The target was a peptidase M23 domain-containing protein from Streptosporangiales.

Target sequence: MKTLGKILTTATATALGGTVLATAPPASAAVRTNMSSALYVGGGGRITCGFDGYSSTPGRHEGIDIARRIGADVRALTAGRLIYVARGYTGRAGLSTIAVYNAALNKTVIYLHTAPRSSLRVGQTIRRGQVIADESWHGVSSSRSAHTHVEMRLGRQTHAAKSVGDPHLDNPNPTRFWNSQGYNVR

Starting nanobody (VHH), numbered sequentially along the chain: DVQLVESGGGLVQAGGSLRLSCAASGFTGVAYMMYWGRQAPGKGREWVSGIFQNSGNTAYASSVKGRFTISRDNAKNTLYLQMNNLKPEDTALYYCARIDPGDDDYTYYEYWGQGTQVTVSS

Predicted structure:
């Protein structure tokens, strides 16, 4: 028997006649979506570097790096207001930034290395799941390392925290935040 | 078998315009991206402008934004670069490039043409 709800389908047996004793009824489980899948239209993303996940790079990683493929459509993971766009270009000197501020949460989600869509305008409302960019390597030295860096900042922030060469973490571990937004950090 | 052939370069006075073309042949699939790069004498290669084949989204180096427009004609397998308000610092060999899917989802092949020379006199 299958159990239906707004969570992904799970095959479960239904106990008829209420013979399940002394247990709470099954709560409708909130099924989290993998962050790496939700970031891209069609899914298929893969985390390539986690928060504070540098193994041989100097500094400490302030976000989560997720890769799918060059040109994959990048979705906003949270709703908010677009407060900053630096469009950038491919290669080391061309860093791009998209900053989406959620006033109710008082947090900013920042996306780096993408090619921002030309339709983006500072001040616009961004819906959760809205396509905002293509995966690229803006600010990355090689196209072979194309990815999207996703970072949660406390408060209203236009820029990512420094990672490479900076031994100080400015951001808290974002796992609880992403979980609260319905994502597994995978 | 695959080929990228650039054309439309030449000598032009500062403030002038040129339109570059890149004819693609022999490719059997859809690219991830096509782009224009350039290389001035004695300098490294500089990325100029690209177009994402799936979305049609475009990106420009800051030095050319507002002056250059990338476009494509998929029926003719041709990439274009309209260059307006040219400056002497735009003098370079301009080449087109194409990024295709590789053997799996996480790899790709990159192809380059030979280039077409653009020379902007002051």
């Amino acid at each position: 028997m299958k159990t239906l709800g707004k969570i992904l389908t799970t095959a479960t047996a239904t106990a008829l006649g209420g013979t399940v004793l002394a247990t709470a009824p099954p709560a409708s489980a909130a099924v989290r979506t993998n962050m790496s899948s939700a970031l891209y239209v069609g899914g298929g993303g893969r985390i390539t570097c986690g928060f504070d996940g540098y193994s041989s790079t100097p500094g400490r990683h302030e976000g989560i790096d997720i890769a799918r493929r060059i040109g994959a459509d990048v979705r906003a993971l949270t709703a908010g207001r677009l407060i900053y766009v630096a469009r950038g270009y491919t290669g080391r000197a061309g860093l791009s930034t998209i900053a989406v501020y959620n006033a109710a949460l008082n947090k900013t989600v920042i996306y780096l290395h993408t090619a921002p869509r030309s339709s983006l305008r500072v001040g616009q409302t961004i819906r959760r799941g809205q396509v905002i960019a293509d995966e690229s390597w803006h600010g990355v030295s090689s196209s072979r390392s194309a990815h999207t860096h996703v970072e949660m900042r406390l408060g209203r922030q236009t820029h990512a925290a420094k990672s490479v060469g900076d031994p100080h973490l400015d951001n808290p571990n974002p796992t609880r935040f992403w979980n609260s937004q319905g994502y597994n950090v995978r | 078998d695959v080929q990228l052939v650039e054309s439309g370069g030449g000598l032009v006075q500062a403030g002038g315009s040129l339109r570059l073309s890149c004819a693609a042949s022999g490719f059997t699939g859809v690219a991830y991206m096509m782009y224009w790069g350039r290389q001035a004498p004695g300098k490294g290669r500089e990325w100029v402008s690209g177009i994402f084949q799936n979305s049609g989204n475009t990106a420009y180096a800051s030095s050319v934004k507002g002056r250059f427009t990338i476009s494509r004609d998929n029926a003719k397998n041709t990439l274009y670069l309209q260059m307006n308000n040219l400056k002497p610092e735009d003098t370079a060999l301009y080449y087109c490039a194409r990024i295709d899917p590789g053997d799996d989802d996480y790899t790709y092949y990159e192809y380059w043409g030979q280039g077409t020379q653009v020379t902007v006199s002051s």

All structures and effects on binding described here were computed, and none was tested by experiment.

## Trial 1: F52I

Introduced into the starting design, which was the first template, F52I produced a large loss in predicted binding. The binder's Phe52, in CDR2, had rested against target Gly71, Ala115, Asp134 and Ser136. With isoleucine there, the nanobody could not be placed reliably. A smaller, branched side chain probably could not cover the surface that the flat ring had spanned.

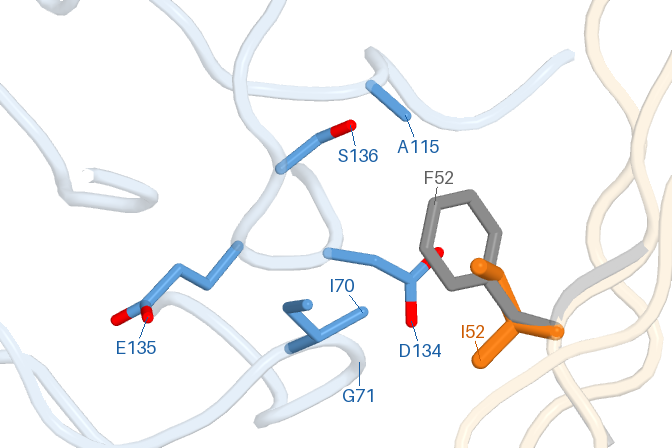
F52I overlaid on the template's pose, with the old side chain in gray, the new one in orange and target residues, including Gly71, Ala115, Asp134 and Ser136, in blue. In every panel, a dashed line is a polar contact in that particular model; the text counts only contacts that most of the models share.

## Trial 2: T107D

Following T107D, the complex was predicted to be more stable. Thr107, in the binder's CDR3, had made no lasting contact, whereas aspartate formed a salt bridge with target Arg144. The charge pair apparently outweighed the loss of a hydrogen bond from binder Tyr108 to the backbone of target Ser143. This design became the template.

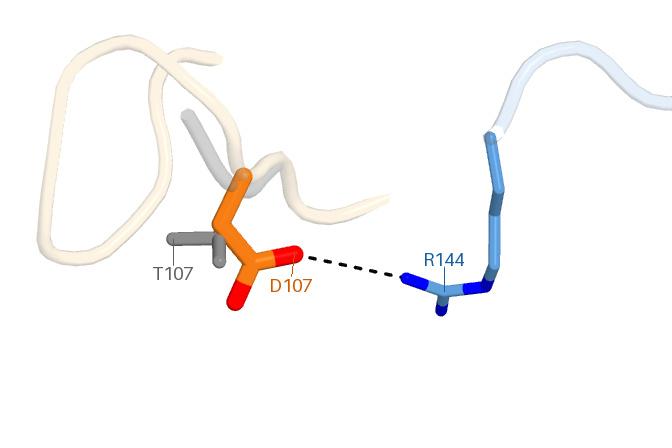
T107D beside target Arg144.

## Trial 3: Q53W

Compared with the template, the computed outcome for Q53W was a wash. Neither glutamine nor tryptophan at this CDR2 position engaged the target consistently, so the large ring seemed to find nothing to cover. The binder's neighboring Asn54 lost its hydrogen bond to target Asp73 at no evident net cost. Gln53 stayed.

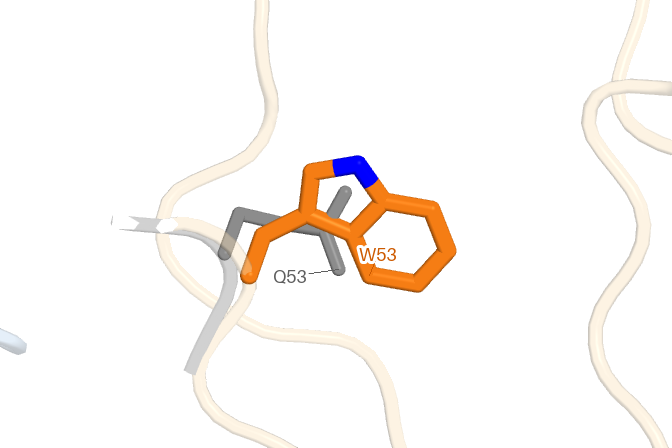
Q53W, with no target residue near enough to be drawn.

## Trial 4: F52H

The binder was changed by F52H, and severe impairment of predicted binding followed. In this template, Phe52 touched target Ile70 as well as Gly71, Ala115, Asp134 and Ser136, but the histidine variant had no dependable binding arrangement. Histidine is flat too, though smaller and more polar, which suggested that a ring alone was insufficient. Phe52 was retained.

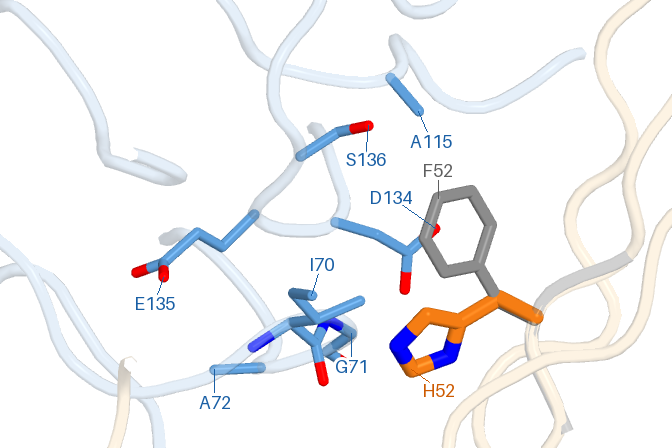
F52H overlaid on the template's pose, near target Ile70, Gly71, Ala115, Asp134 and Ser136.

## Trial 5: Y106F

Placed in the template, Y106F made no net difference to predicted binding. This CDR3 residue still lay against target Arg46 and Arg68, but without its hydroxyl it no longer hydrogen-bonded to the backbone of target Gly44. That bond appeared to be worth little, as often happens where water can substitute. The change was not kept.

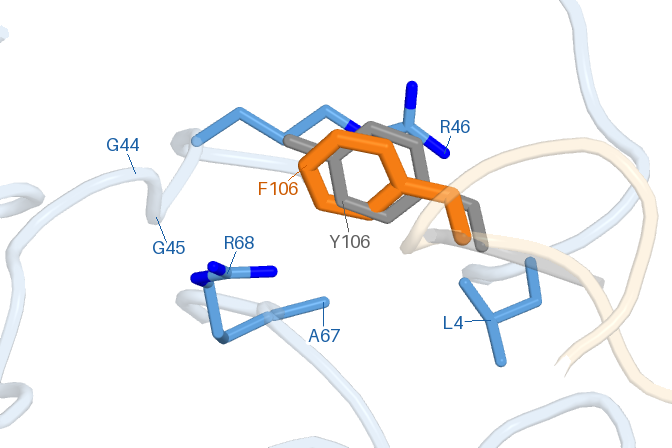
Y106F with target Gly44, Arg46 and Arg68.

## Trial 6: I99P

After I99P, the modeled complex was far less stable. Ile99, in the binder's CDR3, had made hydrophobic contact with target Ile70 and Trp137, and the proline variant found no convincing position on the target. Proline has a shorter reach and restricts the backbone, so lost packing or a distorted loop could have been responsible. The template kept Ile99.

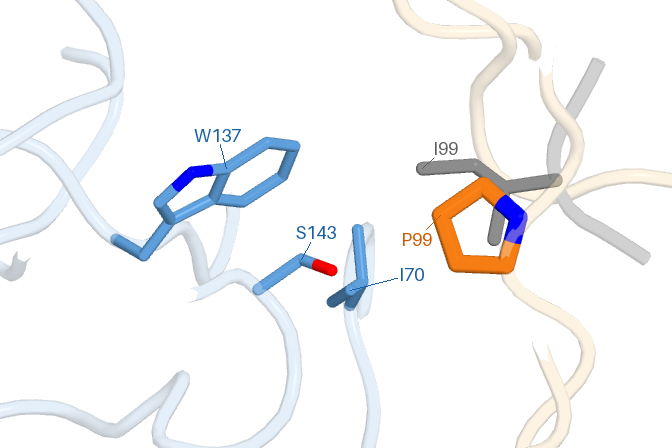
I99P with target Ile70, Trp137 and Ser143.

## Trial 7: N54S

For N54S, the predicted result against the template was about even. Asn54, in CDR2, had hydrogen-bonded to target Asp73 and the backbone of target Gly71, while the shorter serine held no persistent contact. Those neutral bonds therefore seemed to contribute little overall. The template was unchanged.

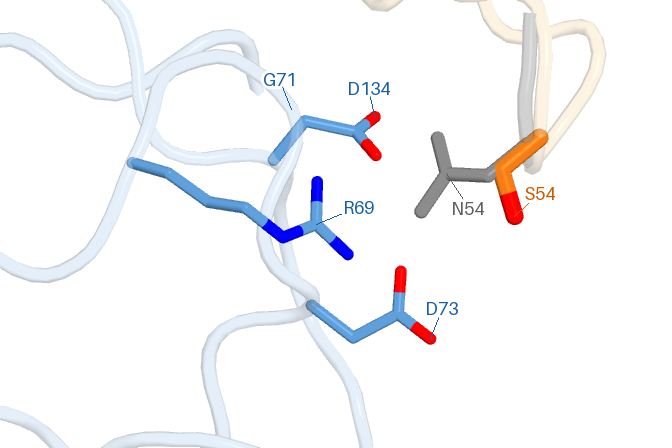
N54S with target Arg69, Gly71, Asp73 and Asp134.

## Trial 8: N54K

The binder received N54K, and predicted binding was enhanced. Lysine traded the asparagine's hydrogen bonds to target Gly71 and Asp73 for a salt bridge with Asp73, although it also came near the positive charge of target Arg69. Since serine had shed the same bonds without benefit, the new charge pair was the likely source of the gain. Lys54 joined Asp107 in the template.

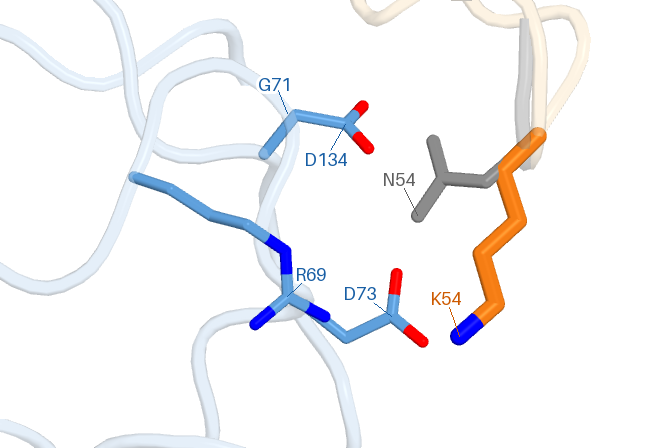
N54K with target Arg69, Gly71, Asp73 and Asp134.

## Trial 9: Y108F

Introduced into the template, Y108F produced a gain in predicted binding. This CDR3 residue gave up a hydrogen bond to target Ser143, but kept its packing against target Ile70, Ser143 and Arg144 and its backbone hydrogen bond to Arg144. Elsewhere, binder Asp105 gained a backbone hydrogen bond to target Arg68, and binder Lys54 was no longer close to target Arg69. The benefit may have come from a less polar ring beside Ile70, from those adjustments, or from both. Phe108 was carried forward.

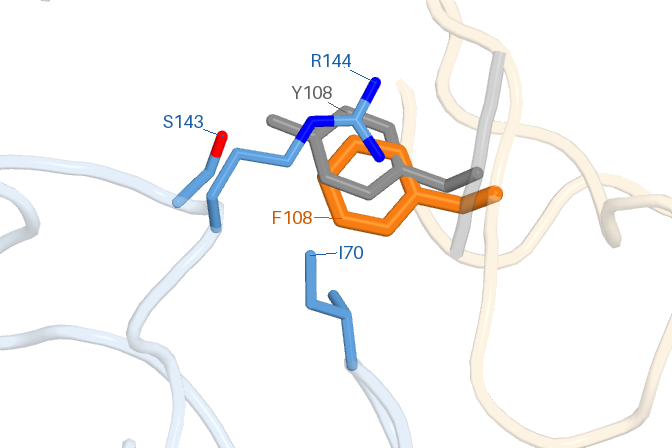
Y108F with target Ile70, Ser143 and Arg144.

## Trial 10: Y106G

Following Y106G, the complex was predicted to be about as stable as before. Binder Tyr106 had leaned on target Arg46 and hydrogen-bonded to the backbone of Gly44, whereas glycine only grazed target Arg68 and Arg69. Binder Asp105 also lost its packing and backbone hydrogen bond with Arg68. The contacts did not explain why these losses cost so little, but the result agreed with Y106F in marking a tolerant position. Tyr106 remained.

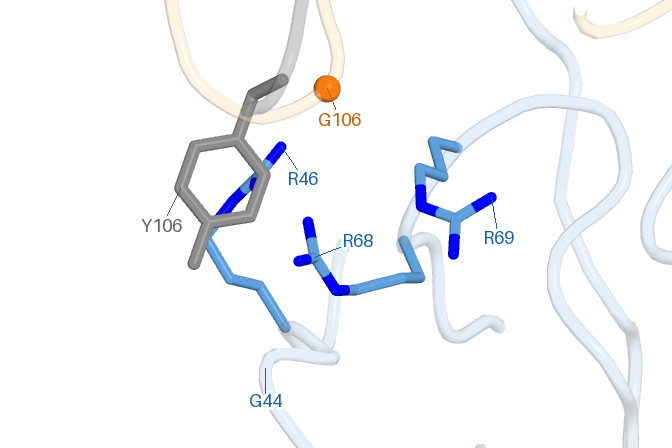
Y106G with target Gly44, Arg46, Arg68 and Arg69.

## Trial 11: N57S

Relative to the template, the computed outcome for N57S was a large loss. Asn57, in CDR2, had hydrogen-bonded to target Asp134 and the backbone of Ala115 and Pro116 while resting against Arg117. Serine bonded to Arg117 and Asp134 but lost the backbone bonds and the packing, which probably needed the longer amide. New contacts from binder Met33 to target Ile70 and from binder Glu110 to target Ser143 did not compensate, and the change was dropped.

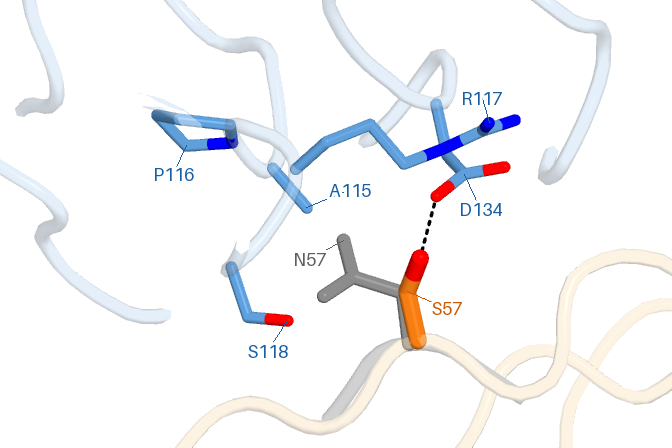
N57S with target Ala115, Pro116, Arg117 and Asp134.

## Trial 12: Y32D

The binder was changed by Y32D, and predicted binding was impaired. Tyr32, in CDR1, had covered target Arg69 and Ile70, while aspartate touched only Arg69 and formed no salt bridge. Losing the ring's contact with hydrophobic Ile70 was a plausible cause, and a nearby arginine was not enough to reward an acid. Tyr32 was kept.

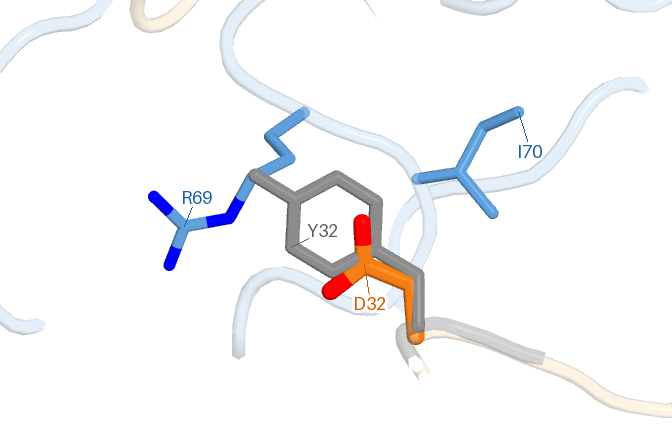
Y32D with target Arg69 and Ile70.

## Trial 13: S55M

Made in the template, S55M produced a steep loss in predicted binding. Ser55, in CDR2, had hydrogen-bonded to target Asp134, and with methionine the nanobody's placement became uncertain. Methionine cannot donate that bond and may also have been too long for the space. The change was discarded.

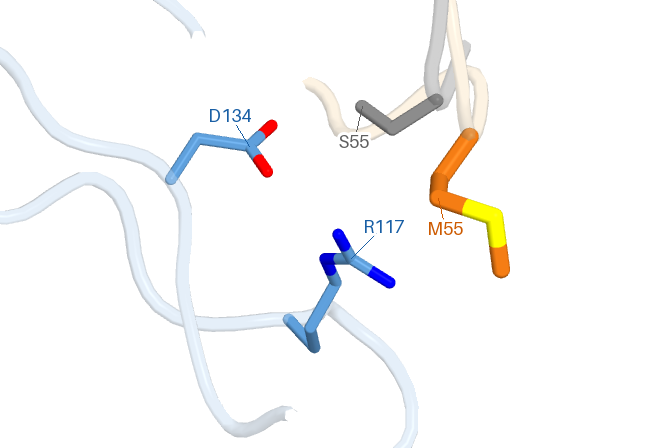
S55M with target Arg117 and Asp134.

## Trial 14: F52L

After F52L, the modeled complex was much less stable. Binder Phe52 had again been seated on target Gly71, Ala115, Asp134 and Ser136, and leucine yielded no trustworthy arrangement. Together with isoleucine and histidine, this suggested that the site needed size, flatness and hydrophobicity in combination. The template stood.

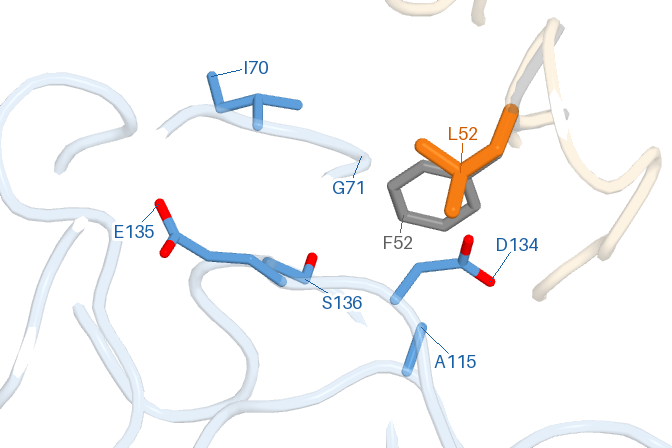
F52L overlaid on the template's pose, near target Gly71, Ala115, Asp134 and Ser136.

## Trial 15: S55N

The predicted outcome for S55N, set against the template, was a heavy loss. Where binder Ser55 had bonded to target Asp134, asparagine left the complex without a well-defined geometry. Because asparagine can also donate hydrogen bonds, excess size was the simplest explanation covering both it and methionine. Ser55 stayed.

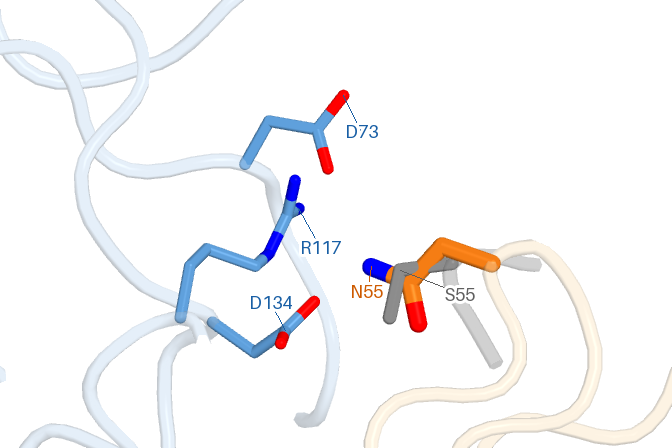
S55N overlaid on the template's pose, near target Asp73, Arg117 and Asp134.

## Trial 16: D107W

The binder received D107W, and weaker predicted binding followed. The salt bridge to target Arg144 disappeared, and tryptophan made no stable contact in return. Binder Phe108 also lost its backbone hydrogen bond to Arg144, and binder Asp105 its packing and backbone bond with target Arg68. Asp107, which was retained, may thus have helped to position the surrounding CDR3 loop.

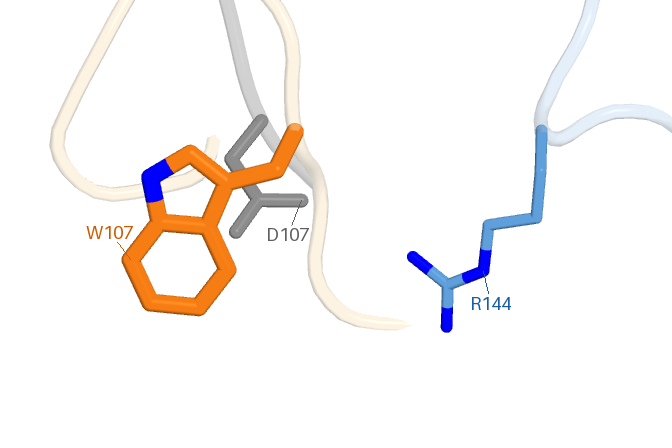
D107W beside target Arg144.

## Trial 17: F108E

Introduced into the template, F108E produced a large loss in predicted binding. The binder's ring had nestled against target Ile70, Ser143 and Arg144, and the glutamate variant could not be positioned with confidence. Replacing aromatic packing with a charge beside Ile70 probably cost more than any attraction to Arg144 could repay. Phe108 remained.

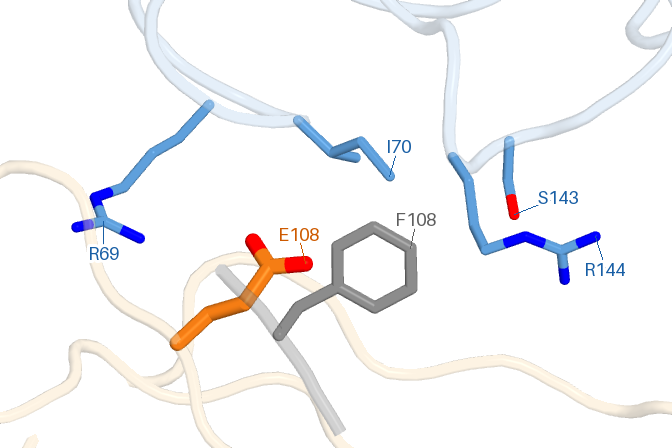
F108E with target Arg69, Ile70, Ser143 and Arg144.

## The final design and the target's preferences

The best design carried N54K, T107D and Y108F. It was predicted to bind far better than the starting nanobody, and its interface was modeled with confidence.

Final sequence: DVQLVESGGGLVQAGGSLRLSCAASGFTGVAYMMYWGRQAPGKGREWVSGIFQKSGNTAYASSVKGRFTISRDNAKNTLYLQMNNLKPEDTALYYCARIDPGDDDYDFYEYWGQGTQVTVSS

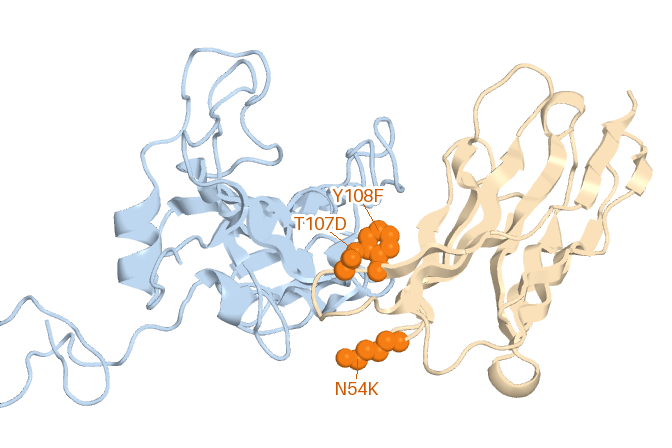
The whole final complex, with the target in pale blue, the binder in pale orange and the side chains from N54K, T107D and Y108F as orange spheres.

The predictions favored hydrophobic and aromatic coverage of target Ile70, supplied by binder Tyr32, Ile99 and Phe108, together with a phenylalanine at binder position 52 against target Gly71, Ala115, Asp134 and Ser136. Around target Asp134 they favored closely fitted polar side chains: a small serine at binder position 55, and an asparagine at 57 that also reached the target backbone. Complementary charges added to this core, with binder Lys54 facing target Asp73 and binder Asp107 facing target Arg144.

Binder positions 53 and 106 tolerated the changes tried without gaining from them. Binder Met33 contacted target Trp137, and framework residues Trp47 and Ala61 met target Tyr89, but their importance went untested. On the binder, the predictions argued against smaller side chains at 52 or 57, larger ones at 55, proline at 99, tryptophan in place of the acid at 107, and acids in place of the rings at 32 and 108, even with target arginines close by.